# Side-chain edits in a nanobody directed at a bacterial HTH cro/C1-type protein

The nanobody covered a mostly helical surface of its target, a bacterial HTH cro/C1-type domain-containing protein. This surface combined aliphatic and aromatic side chains with several acidic residues, arginines and a short loop. Every structure and every effect on binding described here was computed, not measured.

Target sequence: MSEILREEFMAPLKISAYFLAKRIGVPTSRIQDILHDRRQVTIDTSIRLGRFFGVSERYFLNLQNDIDIRNAKQRKGKEYQRIQKYDSA

Starting nanobody (VHH, 122 residues): QVQLQESGGGLVQPGGSLRLSCAASGFSVSKLPMSWVRQAPGEGREWVSSIFRRVGFLYYDDSVKGRFTIARDNVKNTLYLLMDSLKSDDTAVYYCTTPRLDEETGQVSQVWGQGTQVTVSS

Modelled complex:
Amino acid sequence: MSEILREEFMAPLKISAYFLAKRIGVPTSRIQDILHDRRQVTIDTSIRLGRFFGVSERYFLNLQNDIDIRNAKQRKGKEYQRIQKYDSA
Amino acid sequence: QVQLQESGGGLVQPGGSLRLSCAASGFSVSKLPMSWVRQAPGEGREWVSSIFRRVGFLYYDDSVKGRFTIARDNVKNTLYLLMDSLKSDDTAVYYCTTPRLDEETGQVSQVWGQGTQVTVSS
């Protein structure tokens, strides 16, 4: 997640961590922690980033979840596939 | 200066296919994240897919995984959405979009095309 925020949004738009934090109303340390993988994107942060970048409020949270699901399936895909669907007929 | 123009929409039957195009001008499609977003009548905008410049990661909403493919052609400066196995629920106006910083105001906003209508009717 940190790579996408840094390399795909902040760097091409020339946005520093300080500038971003100031504009979305959080301490700069929160942005730095996300960029250094010390903090995950939360619902609050996803709403703030979405409003700043003009995307949906859930966009960054959805993107983080998609990456994490993909990574989990790479590690444990066969284990997940053994789980049977609940059939409530 | 920065402009996006979608094309390729139309009327198709369920199970059909379409290819949408988004011609970009004023910037390179390879230098910013680019997205397809759709909006059905009376509903909010739904982020369908994104392609990123430096990360070998593509994003798809769960509702379109396995049916839609996002791609770009850096030579033609064009973004594509290949849509297969279309359903009535896919009926919407489809937009391409990318972020832009207004350097004078410090505001970031999405640049949008005019949209192209996709209608899937039974």
């Amino acid at each position: 997640m940190s790579e996408i925020l840094r390399e795909e949004f902040m760097a091409p738009l020339k946005i520093s961590a300080y500038f971003l934090a100031k504009r979305i109303g959080v301490p700069t340390s929160r942005i730095q922690d996300i960029l250094h993988d010390r903090r995950q994107v939360t619902i609050d942060t996803s709403i703030r980033l979405g409003r700043f970048f003009g995307v949906s409020e859930r966009y960054f949270l959805n993107l983080q979840n998609d990456i994490d699901i993909r990574n989990a399936k790479q590690r444990k895909g066969k284990e997940y596939q053994r789980i049977q669907k609940y059939d409530s007929a | 200066q920065v402009q996006l123009q979608e094309s390729g929409g139309g009327l198709v039957q369920p199970g059909g296919s379409l290819r949408l195009s988004c011609a970009a001008s004023g910037f390179s499609v390879s230098k910013l994240p680019m997205s397809w977003v759709r909006q059905a009548p009376g509903e909010g905008r739904e982020w369908v897919s994104s392609i990123f410049r430096r990360v070998g990661f593509l994003y798809y909403d769960d509702s379109v995984k396995g049916r839609f493919t996002i791609a770009r052609d850096n030579v033609k400066n064009t973004l594509y959405l290949l849509m297969d196995s279309l359903k009535s629920d896919d009926t919407a106006v489809y937009y391409c979009t990318t972020p832009r910083l207004d350097e004078e105001t410090g505001q970031v906003s999405q640049v949008w095309g005019q949209g192209t209508q996709v209608t899937v009717s039974s």

Residues are numbered sequentially along each chain, not by an antibody scheme. All edits were in the binder, and each mutant was compared with its parent sequence, the best design up to that point.

## 1. p.Val108Ile

The predicted consequence of p.Val108Ile for complex formation was a loss. In CDR3, Val108 rested against target Phe52 and Phe53. Isoleucine kept both contacts and also reached target Leu13 and Ile15, so the contacts alone did not explain the decline. The larger side chain may have fitted this hydrophobic patch less comfortably. Valine was retained.

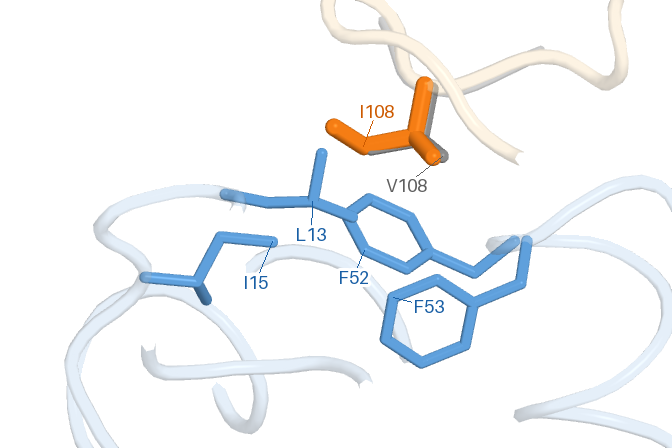
Close-up of p.Val108Ile with target Leu13, Ile15, Phe52 and Phe53, showing the old side chain in gray, the new one in orange and target residues in blue. In every panel, a dashed line is a polar contact in that particular model; a bond that most other predictions lack is treated as absent in the text.

## 2. p.Leu32Ile, p.Arg54Lys and p.Gly56Lys

According to the prediction, the mutant carrying p.Leu32Ile, p.Arg54Lys and p.Gly56Lys bound the target better than the parent sequence. In CDR2, Lys54 kept the backbone hydrogen bond to target Glu8 and added a salt bridge to target Glu7. Residue 32 in CDR1 still only grazed target Pro12 and Leu13, and residue 56 in CDR2 had no stable contact before or after.

Nearby, binder Arg53 gained a salt bridge to target Glu7, and binder Val55 settled against target Glu3 and Ile4. CDR2 may therefore have sat better on this acidic helix, although no single edit could be credited. All three were carried forward.

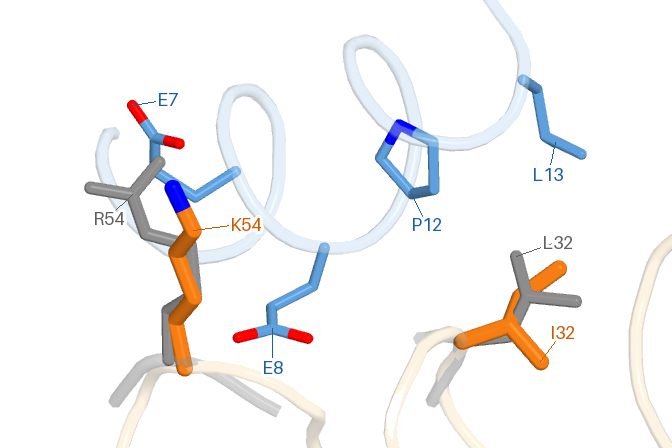
Close-up of p.Arg54Lys and p.Leu32Ile with target Glu7, Glu8, Pro12 and Leu13.

## 3. p.Gly106Asn

In the model, p.Gly106Asn likely left complex formation unaffected. Gly106 in CDR3 hydrogen-bonded through its backbone to target Arg23. Asparagine preserved this bond, which needs no particular side chain, and added a contact with target Phe19 that brought no evident benefit. The edit was not kept.

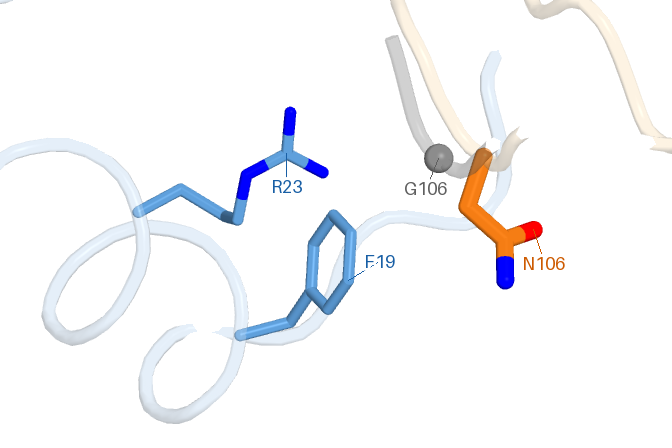
Close-up of p.Gly106Asn with target Phe19 and Arg23.

## 4. p.Arg100Tyr

Our model suggested that p.Arg100Tyr did not appreciably affect recognition of the target. Both arginine and tyrosine at this CDR3 position merely brushed target Leu13, probably too lightly for the exchange of a charge for an aromatic ring to matter. The parent sequence stood.

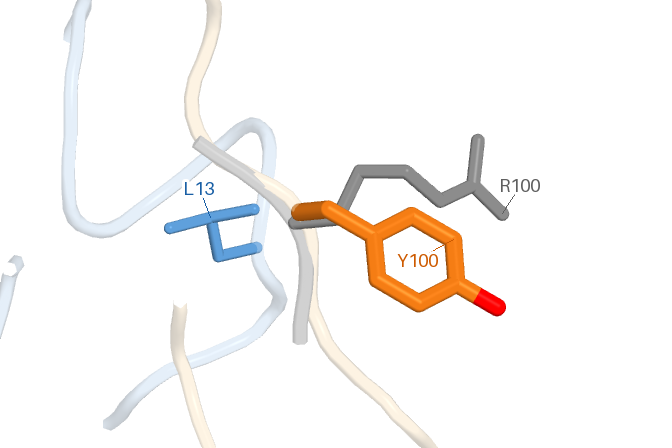
Close-up of p.Arg100Tyr with target Leu13.

## 5. p.Ser50Tyr

With p.Ser50Tyr in place, the target was predicted to be engaged less well than by the parent sequence. Ser50 in CDR2 formed a hydrogen bond to target Tyr59, which tyrosine replaced with packing against target Tyr59 and Leu63. Binder Phe57 gained contact with target Leu63, but binder Tyr59 parted from target Tyr59, as did binder Pro99 from target Leu13. The bulky ring probably crowded a site suited to a small polar group, and serine was retained.

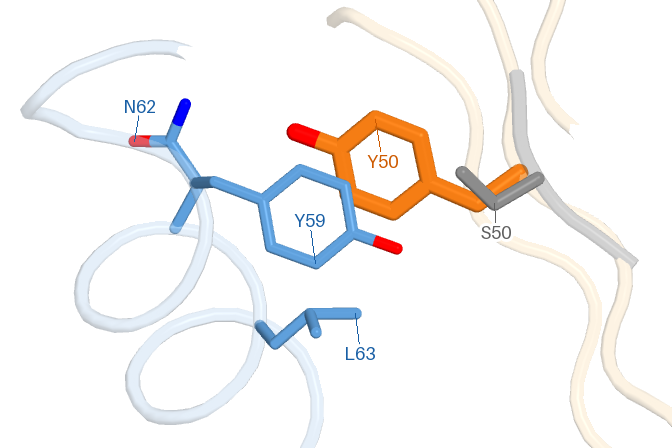
Close-up of p.Ser50Tyr with target Tyr59, Asn62 and Leu63.

## 6. p.Lys54Arg

When p.Lys54Arg was present, the binder's hold on the target was expected to stay about the same. The restored arginine made the same salt bridge to target Glu7 and backbone hydrogen bond to target Glu8 as lysine. Binder Tyr59 gained a hydrogen bond to target Asn62, while binder Pro99 lost contact with target Leu13. Either basic residue apparently served, suggesting that lysine alone did not account for the gain in mutant 2. Lys54 stayed.

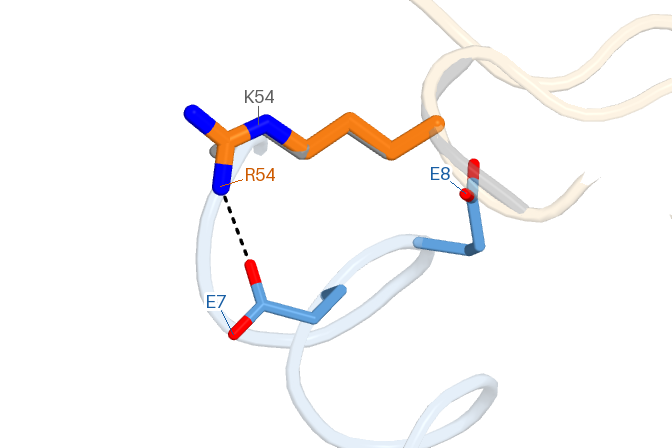
Close-up of p.Lys54Arg with target Glu7 and Glu8.

## 7. p.Phe57Leu

For p.Phe57Leu, the computed effect on complex formation was a loss. In the parent sequence, Phe57 of CDR2 lay against target Asp66, Ile67 and Arg70. Leucine kept the latter two but no longer reached Asp66, and binder Pro99 lost contact with target Leu13. A broad, flat ring seemed to cover this helix better than a smaller branched chain. The edit was discarded.

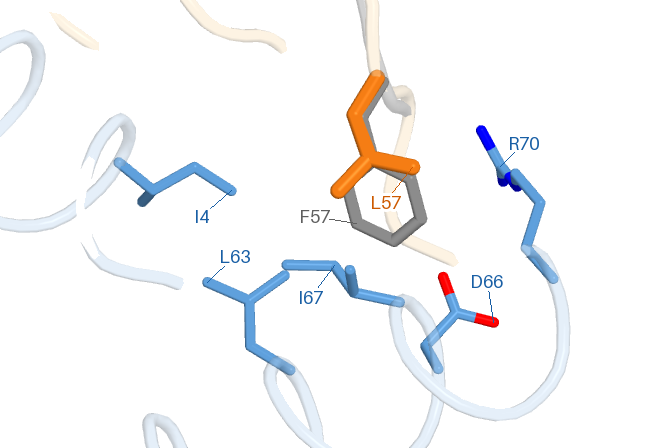
Close-up of p.Phe57Leu with target Ile4, Leu63, Asp66, Ile67 and Arg70.

## 8. p.Phe52Arg, p.Gly106Pro and p.Val108Lys

The mutant combining p.Phe52Arg, p.Gly106Pro and p.Val108Lys was predicted to bind far worse than the parent sequence. Beforehand, binder Phe52 in CDR2 contacted target Ile4, Glu8 and Leu63. In CDR3, Gly106 bonded to target Arg23, and Val108 lay against target Leu13, Phe52 and Phe53.

The mutant could not be placed reliably on the target, so its contacts were unknown. Charges at two largely hydrophobic sites and a proline constraining the loop were all plausible causes, but their effects could not be separated. None was kept.

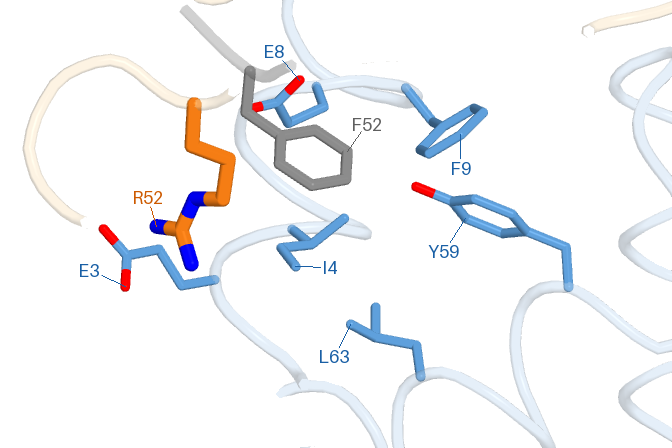
Close-up of p.Phe52Arg with target Glu3, Ile4, Glu8, Phe9, Tyr59 and Leu63.

## 9. p.Thr105Arg

As modelled, p.Thr105Arg likely made no difference to complex formation. Threonine and arginine at this CDR3 position each made only glancing contact with target Arg23, so the added charge probably remained in solvent. Binder Pro99 again lost contact with target Leu13 at no apparent cost, suggesting that this contact mattered little. Thr105 was retained.

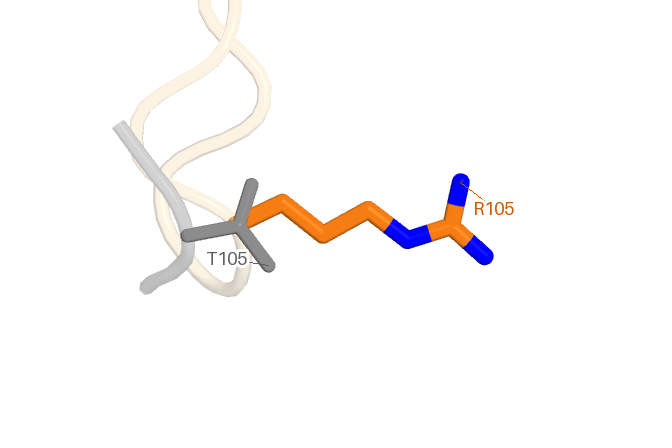
Close-up of p.Thr105Arg, with no target residue near enough to be drawn.

## 10. p.Phe57Tyr

Our model suggested that p.Phe57Tyr enhanced recognition of the target. Tyrosine preserved the ring's contacts with target Asp66, Ile67 and Arg70, and added packing against target Ile4 and a hydrogen bond to Asp66. Together with the leucine result, this suggested that the site favored an aromatic ring, especially one with a hydroxyl to offer the neighboring carboxylate. This mutant became the parent sequence.

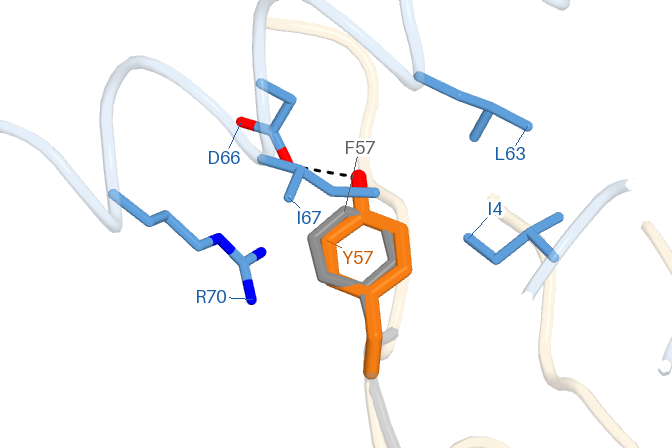
Close-up of p.Phe57Tyr with target Ile4, Leu63, Asp66, Ile67 and Arg70.

## 11. p.Ser50Asp, p.Phe52Arg and p.Val108Ile

With p.Ser50Asp, p.Phe52Arg and p.Val108Ile in place, predicted engagement of the target was far worse than for the parent sequence. Binder Asp50 touched target Tyr59 without serine's hydrogen bond. Binder Arg52 kept target Glu8 and reached Phe9, but gave up Ile4 and Leu63. Binder Ile108 had the same partners as valine.

The surroundings also shifted. Framework Trp47 exchanged target Tyr59 for Gly54, binder Tyr59 reached target Ser56, and binder Gln110 bonded to the target Gly54 backbone. Binder Pro33 and Val55 lost target Glu8 and Glu3, respectively. Burying charges in CDR2 may have disturbed the interface, although p.Val108Ile had also been unfavorable alone. All three edits were discarded.

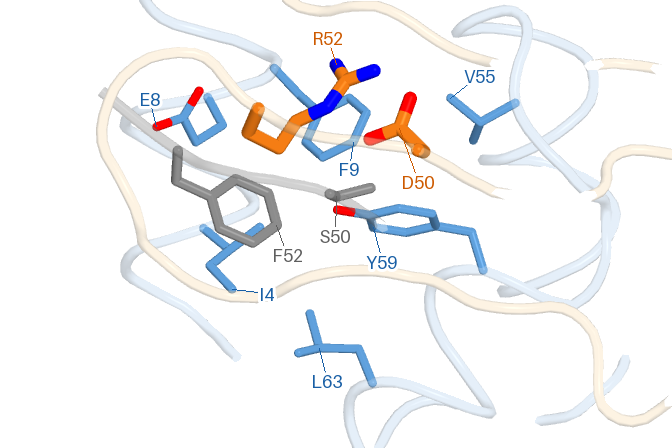
Close-up of p.Phe52Arg and p.Ser50Asp with target Ile4, Glu8, Phe9, Val55, Tyr59 and Leu63.

## 12. p.Val55Asn, p.Thr105Trp and p.Gln110His

Given p.Val55Asn, p.Thr105Trp and p.Gln110His together, the binder's hold was expected to loosen greatly. Binder Val55 had rested against target Glu3, Ile4 and Glu8, with a backbone hydrogen bond to Glu8, whereas asparagine made no lasting contact. In CDR3, Trp105 only skimmed target Arg23, as threonine had. His110 kept glutamine's hydrogen bond to the target Phe53 backbone and its packing against target Gly54, and added a bond to the Gly54 backbone.

Binder Trp47 also lost target Ser56, and binder Leu58 lost its backbone hydrogen bond to target Arg70. Disengagement of binder residue 55 was a plausible cause, but no mutant isolated it. The parent sequence was unchanged.

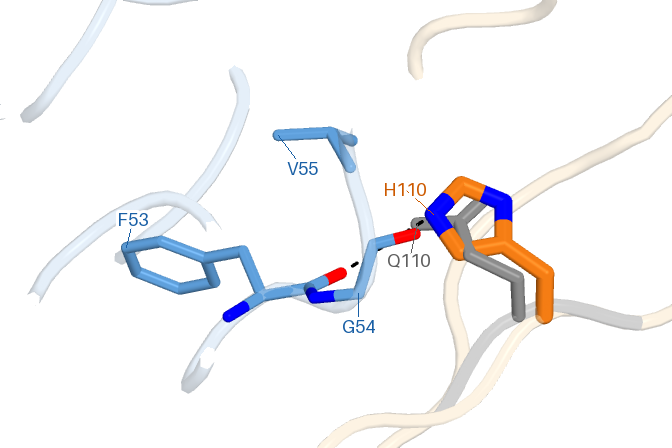
Close-up of p.Gln110His with target Phe53, Gly54 and Val55.

## 13. p.Val55Arg, p.Tyr59Met and p.Leu101Val

The predicted consequence of p.Val55Arg, p.Tyr59Met and p.Leu101Val for complex formation was a large loss. In the parent sequence, binder Val55 met target Glu3, Ile4 and Glu8; Tyr59 of CDR2 met target Tyr59, Asn62 and Leu63; and Leu101 of CDR3 met target Leu13. No dependable arrangement of the mutant complex emerged. Altering three packing sites at once may have been too disruptive, but no one edit could be blamed, and none was kept.

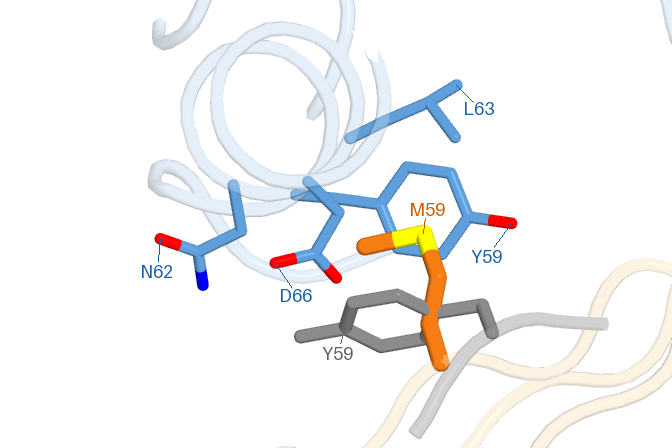
Close-up of p.Tyr59Met with target Tyr59, Asn62, Leu63 and Asp66.

## 14. p.Gln110Asn

According to the prediction, the p.Gln110Asn mutant bound worse than the parent sequence. Gln110 in CDR3 hydrogen-bonded to the backbone of target Phe53 and lay against target Gly54, whereas asparagine scarcely reached either. Asparagine carries the same amide on a chain one methylene shorter, so reach was probably what mattered. Glutamine was retained.

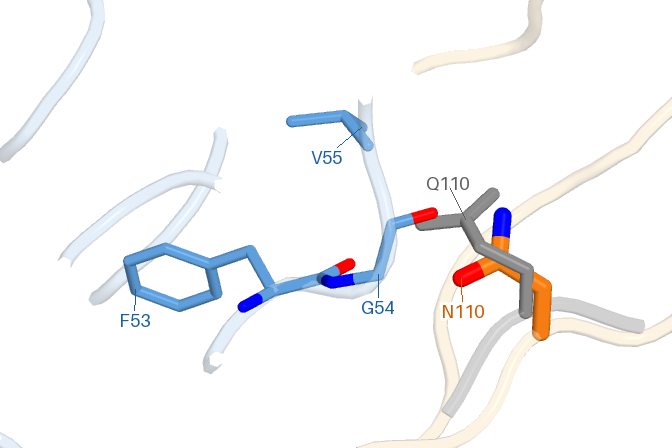
Close-up of p.Gln110Asn with target Phe53, Gly54 and Val55.

## 15. p.Ser50Asn

In the model, p.Ser50Asn likely disfavored complex formation. Asparagine kept the hydrogen bond to target Tyr59 and also pressed against that residue, but binder Tyr59 lost its own contact there, as in mutant 5. The hydrogen bond thus appeared insufficient, and even a modest increase in size may have displaced the neighboring ring. Serine stayed.

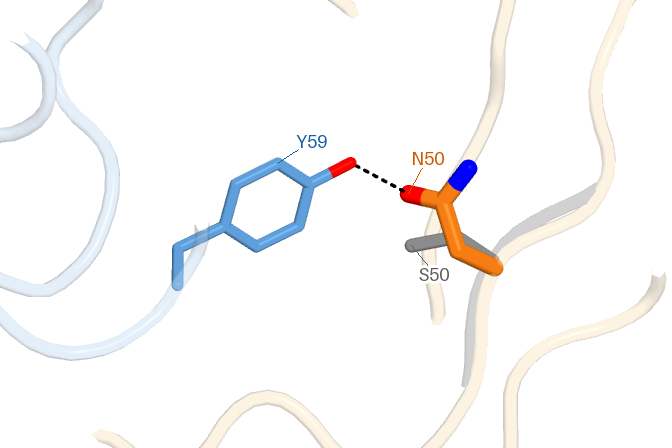
Close-up of p.Ser50Asn with target Tyr59.

## 16. p.Pro33Val

Our model suggested that p.Pro33Val enhanced recognition of the target. Pro33 in CDR1 contacted target Glu8 and Phe9. Valine kept only Phe9, but the adjacent binder Ile32 now packed against target Pro12. Removing proline's backbone constraint may have let CDR1 settle onto this nonpolar patch. The edit was carried forward.

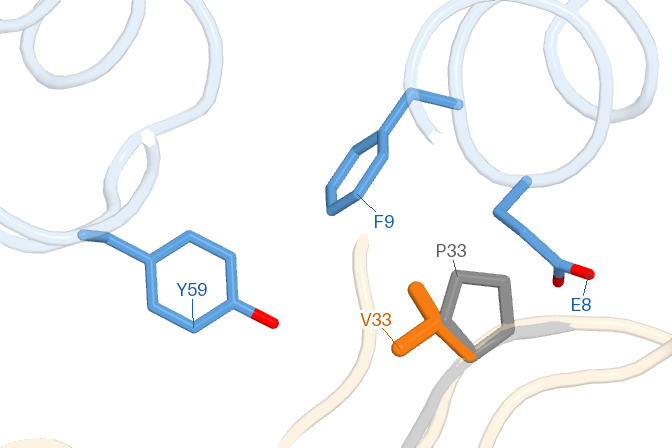
Close-up of p.Pro33Val with target Glu8, Phe9 and Tyr59.

## Final design and preferences of the target

Mutant 16 was the best design overall. It carried p.Leu32Ile, p.Pro33Val, p.Arg54Lys, p.Gly56Lys and p.Phe57Tyr, had a confidently modelled interface, and was predicted to bind far better than the starting nanobody.

Final sequence: QVQLQESGGGLVQPGGSLRLSCAASGFSVSKIVMSWVRQAPGEGREWVSSIFRKVKYLYYDDSVKGRFTIARDNVKNTLYLLMDSLKSDDTAVYYCTTPRLDEETGQVSQVWGQGTQVTVSS

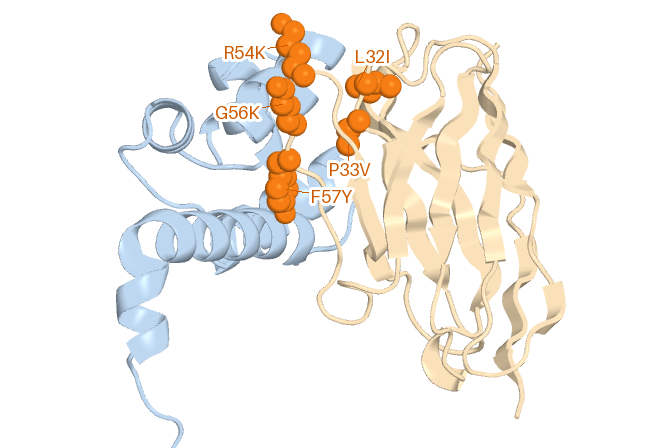
The whole final complex, with the target in pale blue, the binder in pale orange and side chains that differ from the start as orange spheres.

CDR2 carried much of the interface. There, the predictions favored a small serine at 50 facing target Tyr59, and tyrosine over phenylalanine or leucine at 57 beside target Asp66. Basic residues at binder positions 53 and 54 paired with target Glu7, with lysine or arginine serving at 54. Binder Phe52, Val55 and Tyr59 supplied packing that appeared worth preserving, although they were changed only alongside other residues.

Elsewhere in the binder, the predictions favored valine at 33 against target Phe9, valine over isoleucine at 108 beside target Phe52 and Phe53, and a polar side chain at 110 long enough to reach the target backbone. Single edits at 100, 105 and 106 made little difference. The predictions argued against enlarging residue 50, removing the ring at 57 or shortening residue 110 and, less certainly, against placing charges at the packing positions 52, 55 and 108.